Designing a minibinder against a bacterial VOC family protein

The target is a bacterial protein of the VOC family, or possibly one domain of it.

Target sequence: MQKDERGGTQVVYPFLRYADAPAAIDWLVTAFGFEKHAVHADGAGGIAHAQLTLGTGMVFVSSMRGDARERPPGDLNFDGGISIYVEDVDGHFERAQAAGAEIISVPVDQPYGARDYACRDPEGNLWSFGNYHP

Its site is a stretch of strands bearing aromatic residues such as Tyr13, Phe15, His49 and Phe60, bordered by loops that include Val12 and Arg65. The binder has 71 residues.

Starting design: MKIIEYENAKEIVVTYKGYEIDIFLDREFGEIYINLDLPYQGLSKIYEVDKDLTVEENLEKYLEVAKEMLN

Here is the predicted structure of the unmutated complex.
């Protein structure tokens, strides 16, 4: 799969909204090892737009807009899970657990030859991290 | 349509076919982002700002691109 050979990038990124996006961004950096690539404050204590990277992956984060969509904190949202490649699955799991991630599935070797785990962040979004090589 | 100005960016928000389209022009990186609030998972795409177009023309162009994604 050739992600960057096309020059203009038709790459699709996960986009997440958080009720407390500044706190969520800091937590994602600490718990999952994301790095802040771009952060635009909204002037009201929230985040208009942010980009976080982990390895070759990127996710977009913004504050919830109260007039557009509401989701209770901790509710199972309909966003499904975000799957991200990490080389050291067990080390990443230990980091996330130490930061307070809600563990859904501990690291497990899968029949297709990869190891992965799953967790929720403090606002209930589902994440999966693994070393699957398609 | 909601239009929001920031120090280094300009954003428009439009509802189309029941979905929220967010077009964010980032002056710092010269990029434009389409952010879609979809039912199960929000999705975003990155484009480079067209230097031959004004800010407003870029936002209009990429709003139309976003609408096509939802058609």
């Amino acid at each position: 799969m050739q992600k960057d050979e096309r020059g203009g990038t038709q790459v699709v990124y996960p986009f997440l909204r958080y009720a407390d996006a500044p706190a969520a961004i800091d937590w994602l950096v600490t718990a999952f090892g994301f790095e802040k690539h771009a952060v635009h404050a909204d002037g009201a204590g929230g985040i208009a737009h942010a980009q976080l990277t982990l390895g070759t992956g990127m996710v977009f984060v913004s504050s919830m807009r109260g007039d557009a969509r509401e989701r209770p904190p901790g509710d199972l949202n309909f966003d499904g899970g975000i799957s991200i490649y990490v080389e050291d699955v067990d080390g990443h799991f230990e980091r996330a657990q130490a930061a307070g991630a809600e563990i859904i599935s501990v690291p497990v070797d899968q029949p297709y030859g990869a190891r992965d785990y799953a967790c929720r962040d403090p606002e209930g979004n589902l994440w999966s991290f693994g070393n699957y090589h398609p | 349509m909601k239009i929001i100005e920031y120090e280094n960016a300009k954003e428009i928000v439009v509802t189309y076919k029941g979905y929220e389209i967010d077009i964010f022009l980032d002056r710092e990186f010269g990029e434009i982002y389409i952010n879609l609030d979809l039912p199960y998972q929000g999705l975003s795409k990155i484009y480079e700002v067209d230097k031959d177009l004004t800010v407003e023309e870029n936002l209009e162009k990429y709003l139309e691109v976003a609408k096509e994604m939802l058609n």

All structures and effects on binding here are computed rather than measured. Each round edits the working design, the best binder so far, and is compared with it.

1. Q: Does Q41H give better predicted affinity than the working design has? A: No, far poorer. The binder's Gln41 sits in a loop, just brushing the target's Pro14, Phe15 and Ile82. With histidine, no reliable complex is predicted. A rigid ring may fit this spot badly, though such light contacts do not explain so large a loss.

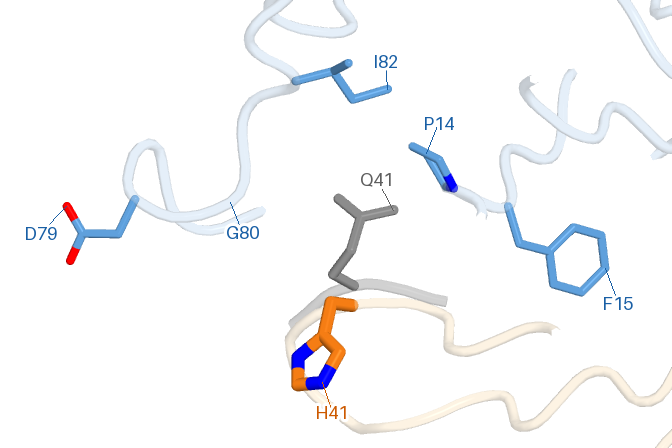
Q41H near the target's Pro14, Phe15 and Ile82, with the old side chain gray, the new one orange and target residues blue. Each close-up shows one of several predicted models, with close polar atoms joined by dashes; the text counts only contacts that most of the models share.

2. Q: Would Y33H, Q41R and K45Y together be predicted to mature affinity? A: No, they erode it severely. The binder's Tyr33, on strand 4, lies against the target's His49, Gln51 and Phe60 and hydrogen bonds to Gln51. Its Lys45, on strand 5, bonds to the target's Gln10 and rests on Val12. Replacing both along with Gln41 leaves no dependable pose, and no single edit can be blamed.

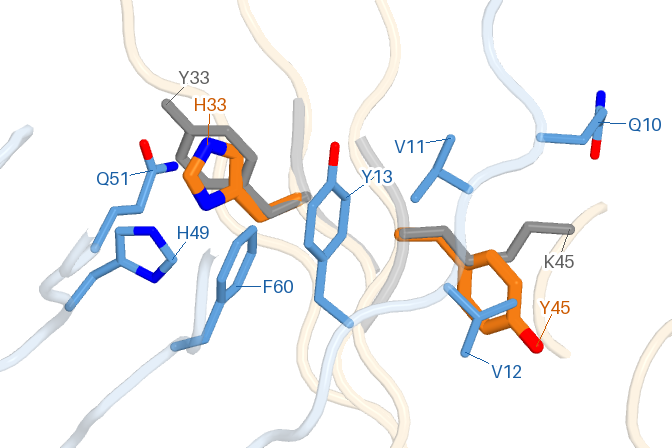
Y33H and K45Y laid onto the earlier pose, near the target's Gln10, Val12, His49, Gln51 and Phe60.

3. Q: Does Q41D tend to improve or spoil modelled binding? A: It spoils it badly. Aspartate is shorter than glutamine and charged, and with it the binder has no convincing placement beside the target's Pro14, Phe15 and Ile82. Since histidine also fares badly, this loop position may need glutamine's combination of reach and a neutral amide.

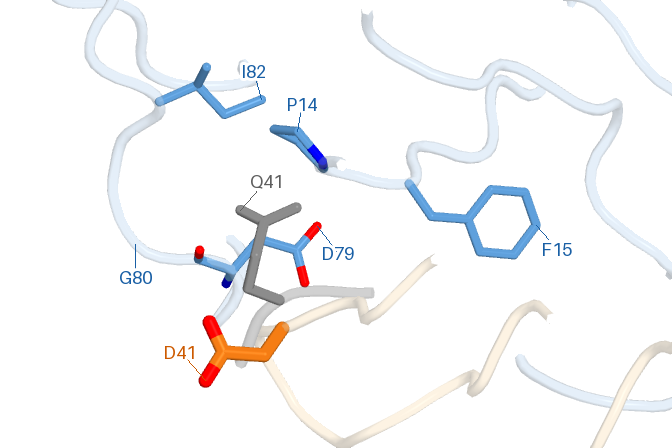
Q41D laid onto the earlier pose, near the target's Pro14, Phe15 and Ile82.

4. Q: Is Y33T expected to enhance or reduce affinity? A: It is expected to reduce it greatly, and the binding pose becomes uncertain. Threonine keeps a hydroxyl but is probably too short to replace the ring's packing on the target's His49, Gln51 and Phe60, or its hydrogen bond to Gln51. This lone edit suggests that the binder's Tyr33 is an anchor.

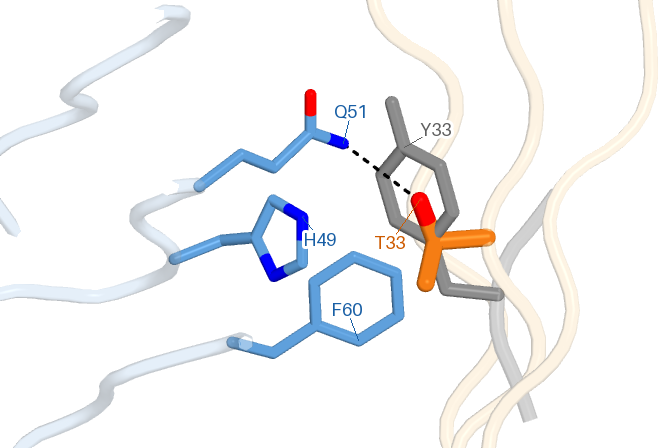
Y33T beside the target's His49, Gln51 and Phe60.

5. Q: Is the variant with P39L, Q41I and K45Y a poorer predicted binder? A: Yes, much poorer. The binder's loop residue Pro39 only grazes the target's Arg69, but proline may help shape the loop. Gln41 and Lys45, with its bond to the target's Gln10, go at the same time. No trustworthy complex emerges to separate these effects, and the starting design stays.

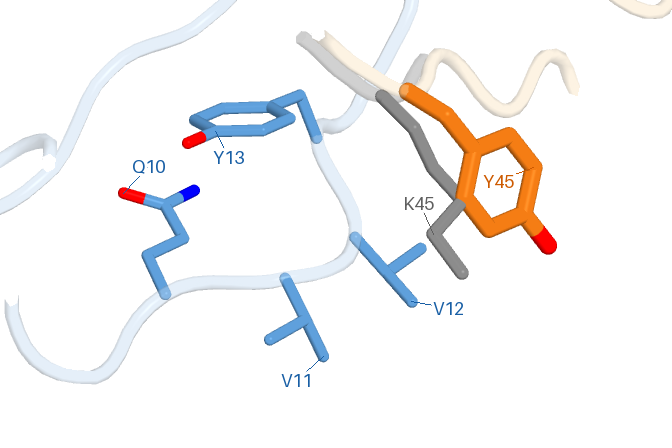
K45Y beside the target's Gln10, Val11, Val12 and Tyr13.

6. Q: Would the S44G variant be preferred for engaging the target? A: Yes, it is predicted to bind better and becomes the working design. The binder's Ser44, on strand 5, pairs backbone to backbone with the target's Tyr13 and presses on Phe60. Glycine keeps the pairing without the side chain. The binder's Tyr33 also leaves the target's Phe60, while its Glu20 gains a salt bridge to Arg17 and its Lys45 a bond to the Val11 backbone. Removing the side chain may let the strands settle together more comfortably.

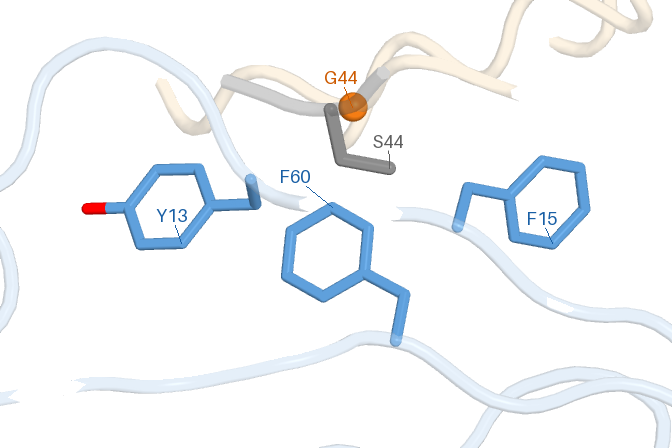
S44G beside the target's Tyr13, Phe15 and Phe60.

7. Q: Does K45V raise predicted affinity above the working design's? A: No, it is about equal, so lysine stays. Valine gives up the hydrogen bond to the target's Val11 backbone and only skims Val11, Val12 and Phe60. That bond appears dispensable, or valine's liking for strands may offset its loss.

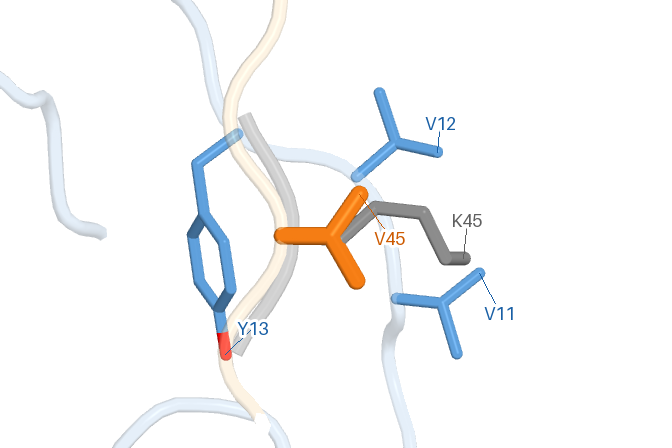
K45V beside the target's Val11, Val12 and Tyr13.

8. Q: Would N35I count as affinity-maturing in the predictions? A: Yes, strongly, and it is carried forward. The binder's Asn35, on strand 4, rests on the target's Phe15 and by now hydrogen bonds to His49. Isoleucine loses that bond but packs against both Phe15 and Phe60. A branched hydrocarbon probably suits these two aromatic rings better than a polar amide does.

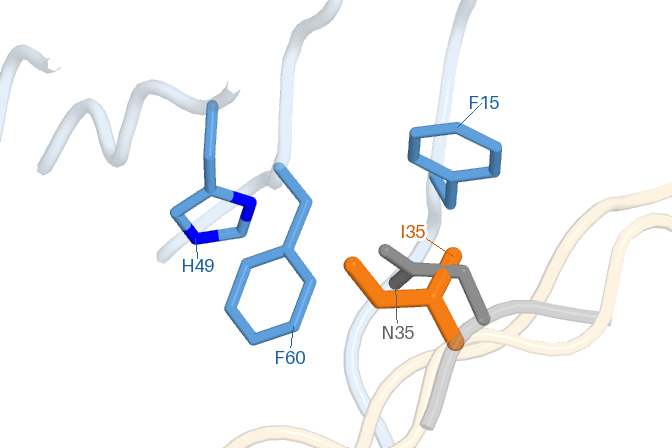
N35I among the target's Phe15, His49 and Phe60.

9. Q: Do P39Y, Q41L and V65N together improve or spoil computed binding? A: They spoil it heavily. The binder's Gln41 now hydrogen bonds to the target's Phe15 backbone, which leucine's side chain cannot do, and leucine merely brushes Phe78. Binder position 39 trades a faint touch on the target's Arg69 for one on Arg71, while position 65, in the helix, has no steady contact either way. The binder's Asp22 also loses its salt bridge to the target's Arg17. Losing Gln41 is a plausible cause, but is not isolated here.

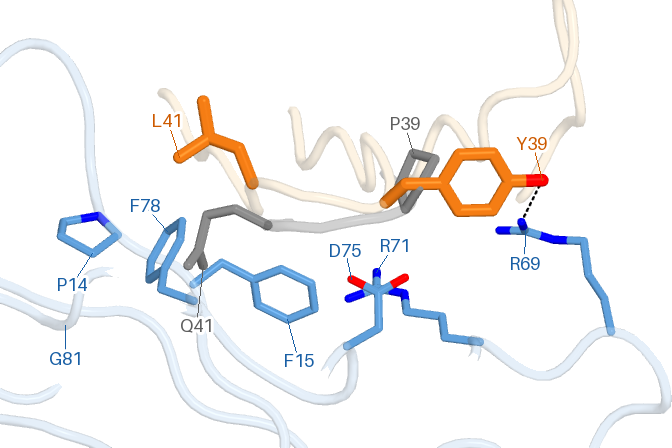
Q41L and P39Y near the target's Phe15, Arg69, Arg71 and Phe78.

10. Q: Are F29L, L43I and A66G together expected to enhance or reduce affinity? A: They are expected to enhance it, and all three join the working design. In a binder loop, Leu29 only grazes the target's His37 and Ala38, where phenylalanine packed. On strand 5, Ile43 rests on the target's Val12 as leucine did, and helix position 66 makes no lasting contact. The binder's Asp37 gains packing on the target's Phe15. These contacts do not reveal which edit helps.

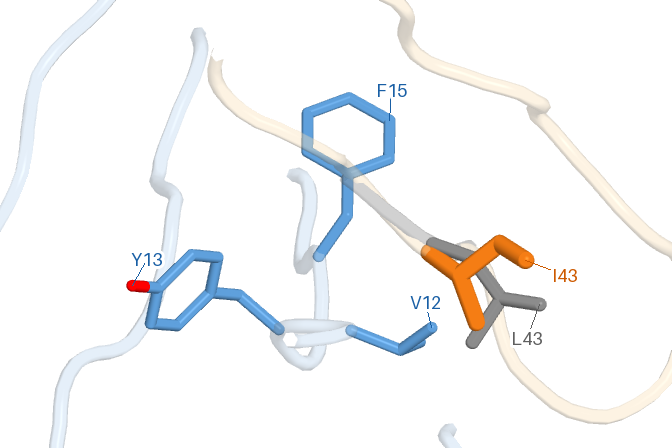
L43I beside the target's Val12, Tyr13 and Phe15.

11. Q: Is the variant with I4F, E28V and K45V a poorer predicted binder? A: No, it is about equivalent and is not kept. Before and after, binder position 4 on strand 1 scarcely reaches the target's Arg65, and loop position 28 scarcely reaches His40. Valine at 45 swaps lysine's bond to the target's Gln10 and packing on Val12 for glancing contacts, again without evident cost.

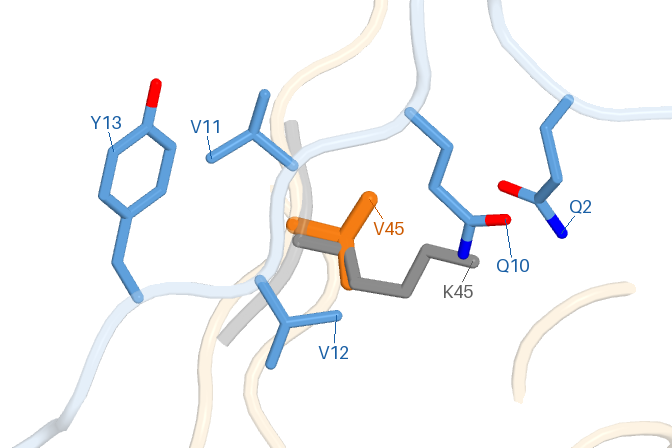
K45V beside the target's Gln10, Val11, Val12 and Tyr13.

12. Q: Would the I35Q variant be preferred for engaging the target? A: No, the working design is predicted to bind better. Glutamine still packs on the target's Phe15 and Phe60 and adds a hydrogen bond to His49, although the binder's Asp37 loses its packing on Phe15. The new bond probably does not repay the cost of tucking a polar group against aromatic rings.

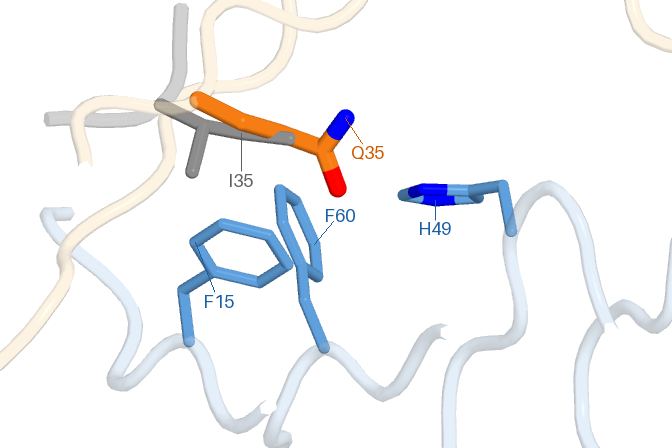
I35Q among the target's Phe15, His49 and Phe60.

13. Q: Do L38T, G44A and K45L together give better predicted affinity? A: No, far poorer. Binder loop position 38 has no steady contact as either residue, and Leu45 packs on the target's Gln10 and Val12 without lysine's hydrogen bond. Ala44 keeps the pairing with the target's Tyr13 but puts a methyl against Phe60. The binder's Ile35 shifts from that ring to His49, its Gln41 loses the bond to Phe15, and its Glu20 loses the bridge to Arg17. Crowding at position 44 would fit round 6, though the other edits may contribute.

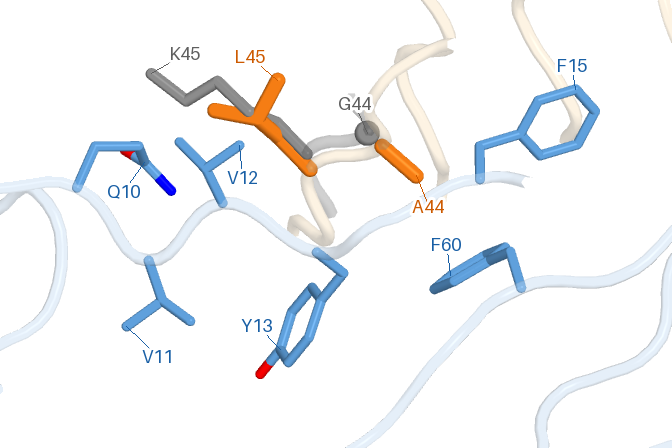
K45L and G44A near the target's Gln10, Val12, Tyr13 and Phe60.

14. Q: Would I4F, K45V and Y62R together be predicted to mature affinity? A: No, it stays about flat, and none is kept. The binder's Phe4 loses isoleucine's faint touch on the target's Arg65, and Arg62, in the helix, just reaches Gly7 where tyrosine had no steady contact. Val45 again replaces the bond to the target's Gln10 with light contacts. The binder's Glu20 loses its bridge to the target's Arg17, so that pairing seems not to be essential.

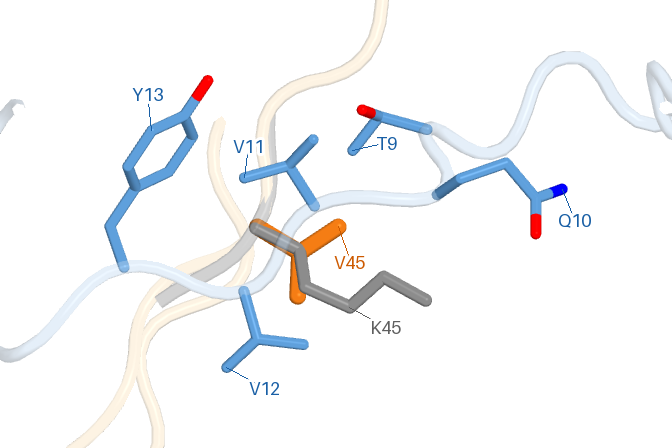
K45V beside the target's Thr9, Gln10, Val11 and Val12.

15. Q: Does E28V tend to improve or spoil modelled binding? A: It seems to do neither, so glutamate stays. Charged or nonpolar, this binder loop residue hardly meets the target's His40. Elsewhere, the binder's Glu48 gains a salt bridge to the target's Lys3 and its Tyr62 a bond to the Arg6 backbone, with no clear benefit.

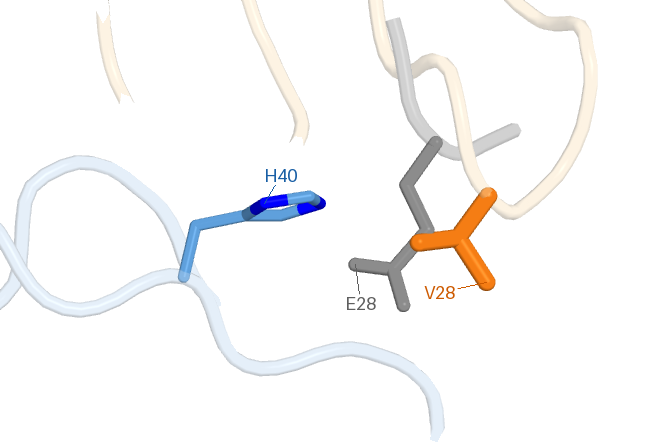
E28V beside the target's His40.

16. Q: Is I35N expected to enhance or reduce affinity? A: It is expected to reduce it, so isoleucine stays. Asparagine keeps contact with the target's Phe15 but loses Phe60. The binder's Asp37 shifts its packing from the target's Phe15 to Arg17, and its Glu20 loses the bridge to Arg17. Reversing round 8 supports the inference that this spot favors a nonpolar side chain.

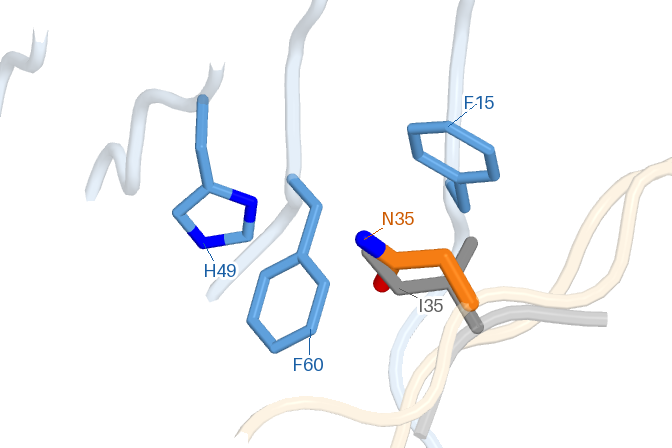
I35N among the target's Phe15, His49 and Phe60.

The best design overall comes from round 10. It carries F29L, N35I, L43I, S44G and A66G, and is predicted to bind far better than the start, with a confidently modelled interface.

Final design: MKIIEYENAKEIVVTYKGYEIDIFLDRELGEIYIILDLPYQGIGKIYEVDKDLTVEENLEKYLEVGKEMLN

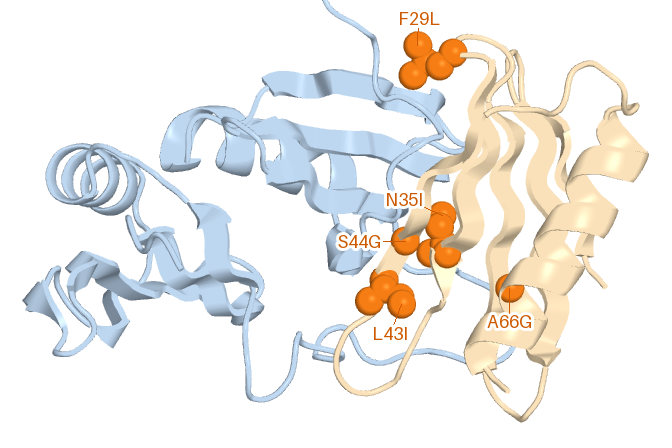
The final complex, with the target pale blue, the binder pale orange and side chains that differ from the start as orange spheres.

The predictions favor a binder that pairs with the target's strand, backbone to backbone, through its Gly42 to Phe15 and its Gly44 to Tyr13. They prefer glycine at binder position 44, next to the target's Phe60, and nonpolar isoleucine at 35, against Phe15 and Phe60. They also favor keeping tyrosine at 33, reaching the target's His49 and Gln51, and glutamine at 41, bonding to the Phe15 backbone.

Other contacts support the modelled interface but are not tested by edits. The binder's Phe24 packs on the target's His40, Ala48 and His49, its Ile46 on Tyr13 and Phe60, and its acidic residues 11, 20, 22 and 37 pair with the target's Arg17 or Arg65. Binder positions 28 and 45 tolerate valine without gain. The predictions argue against shrinking Tyr33, replacing Gln41, placing a polar amide at 35 even when it adds a hydrogen bond, and probably any side chain at 44.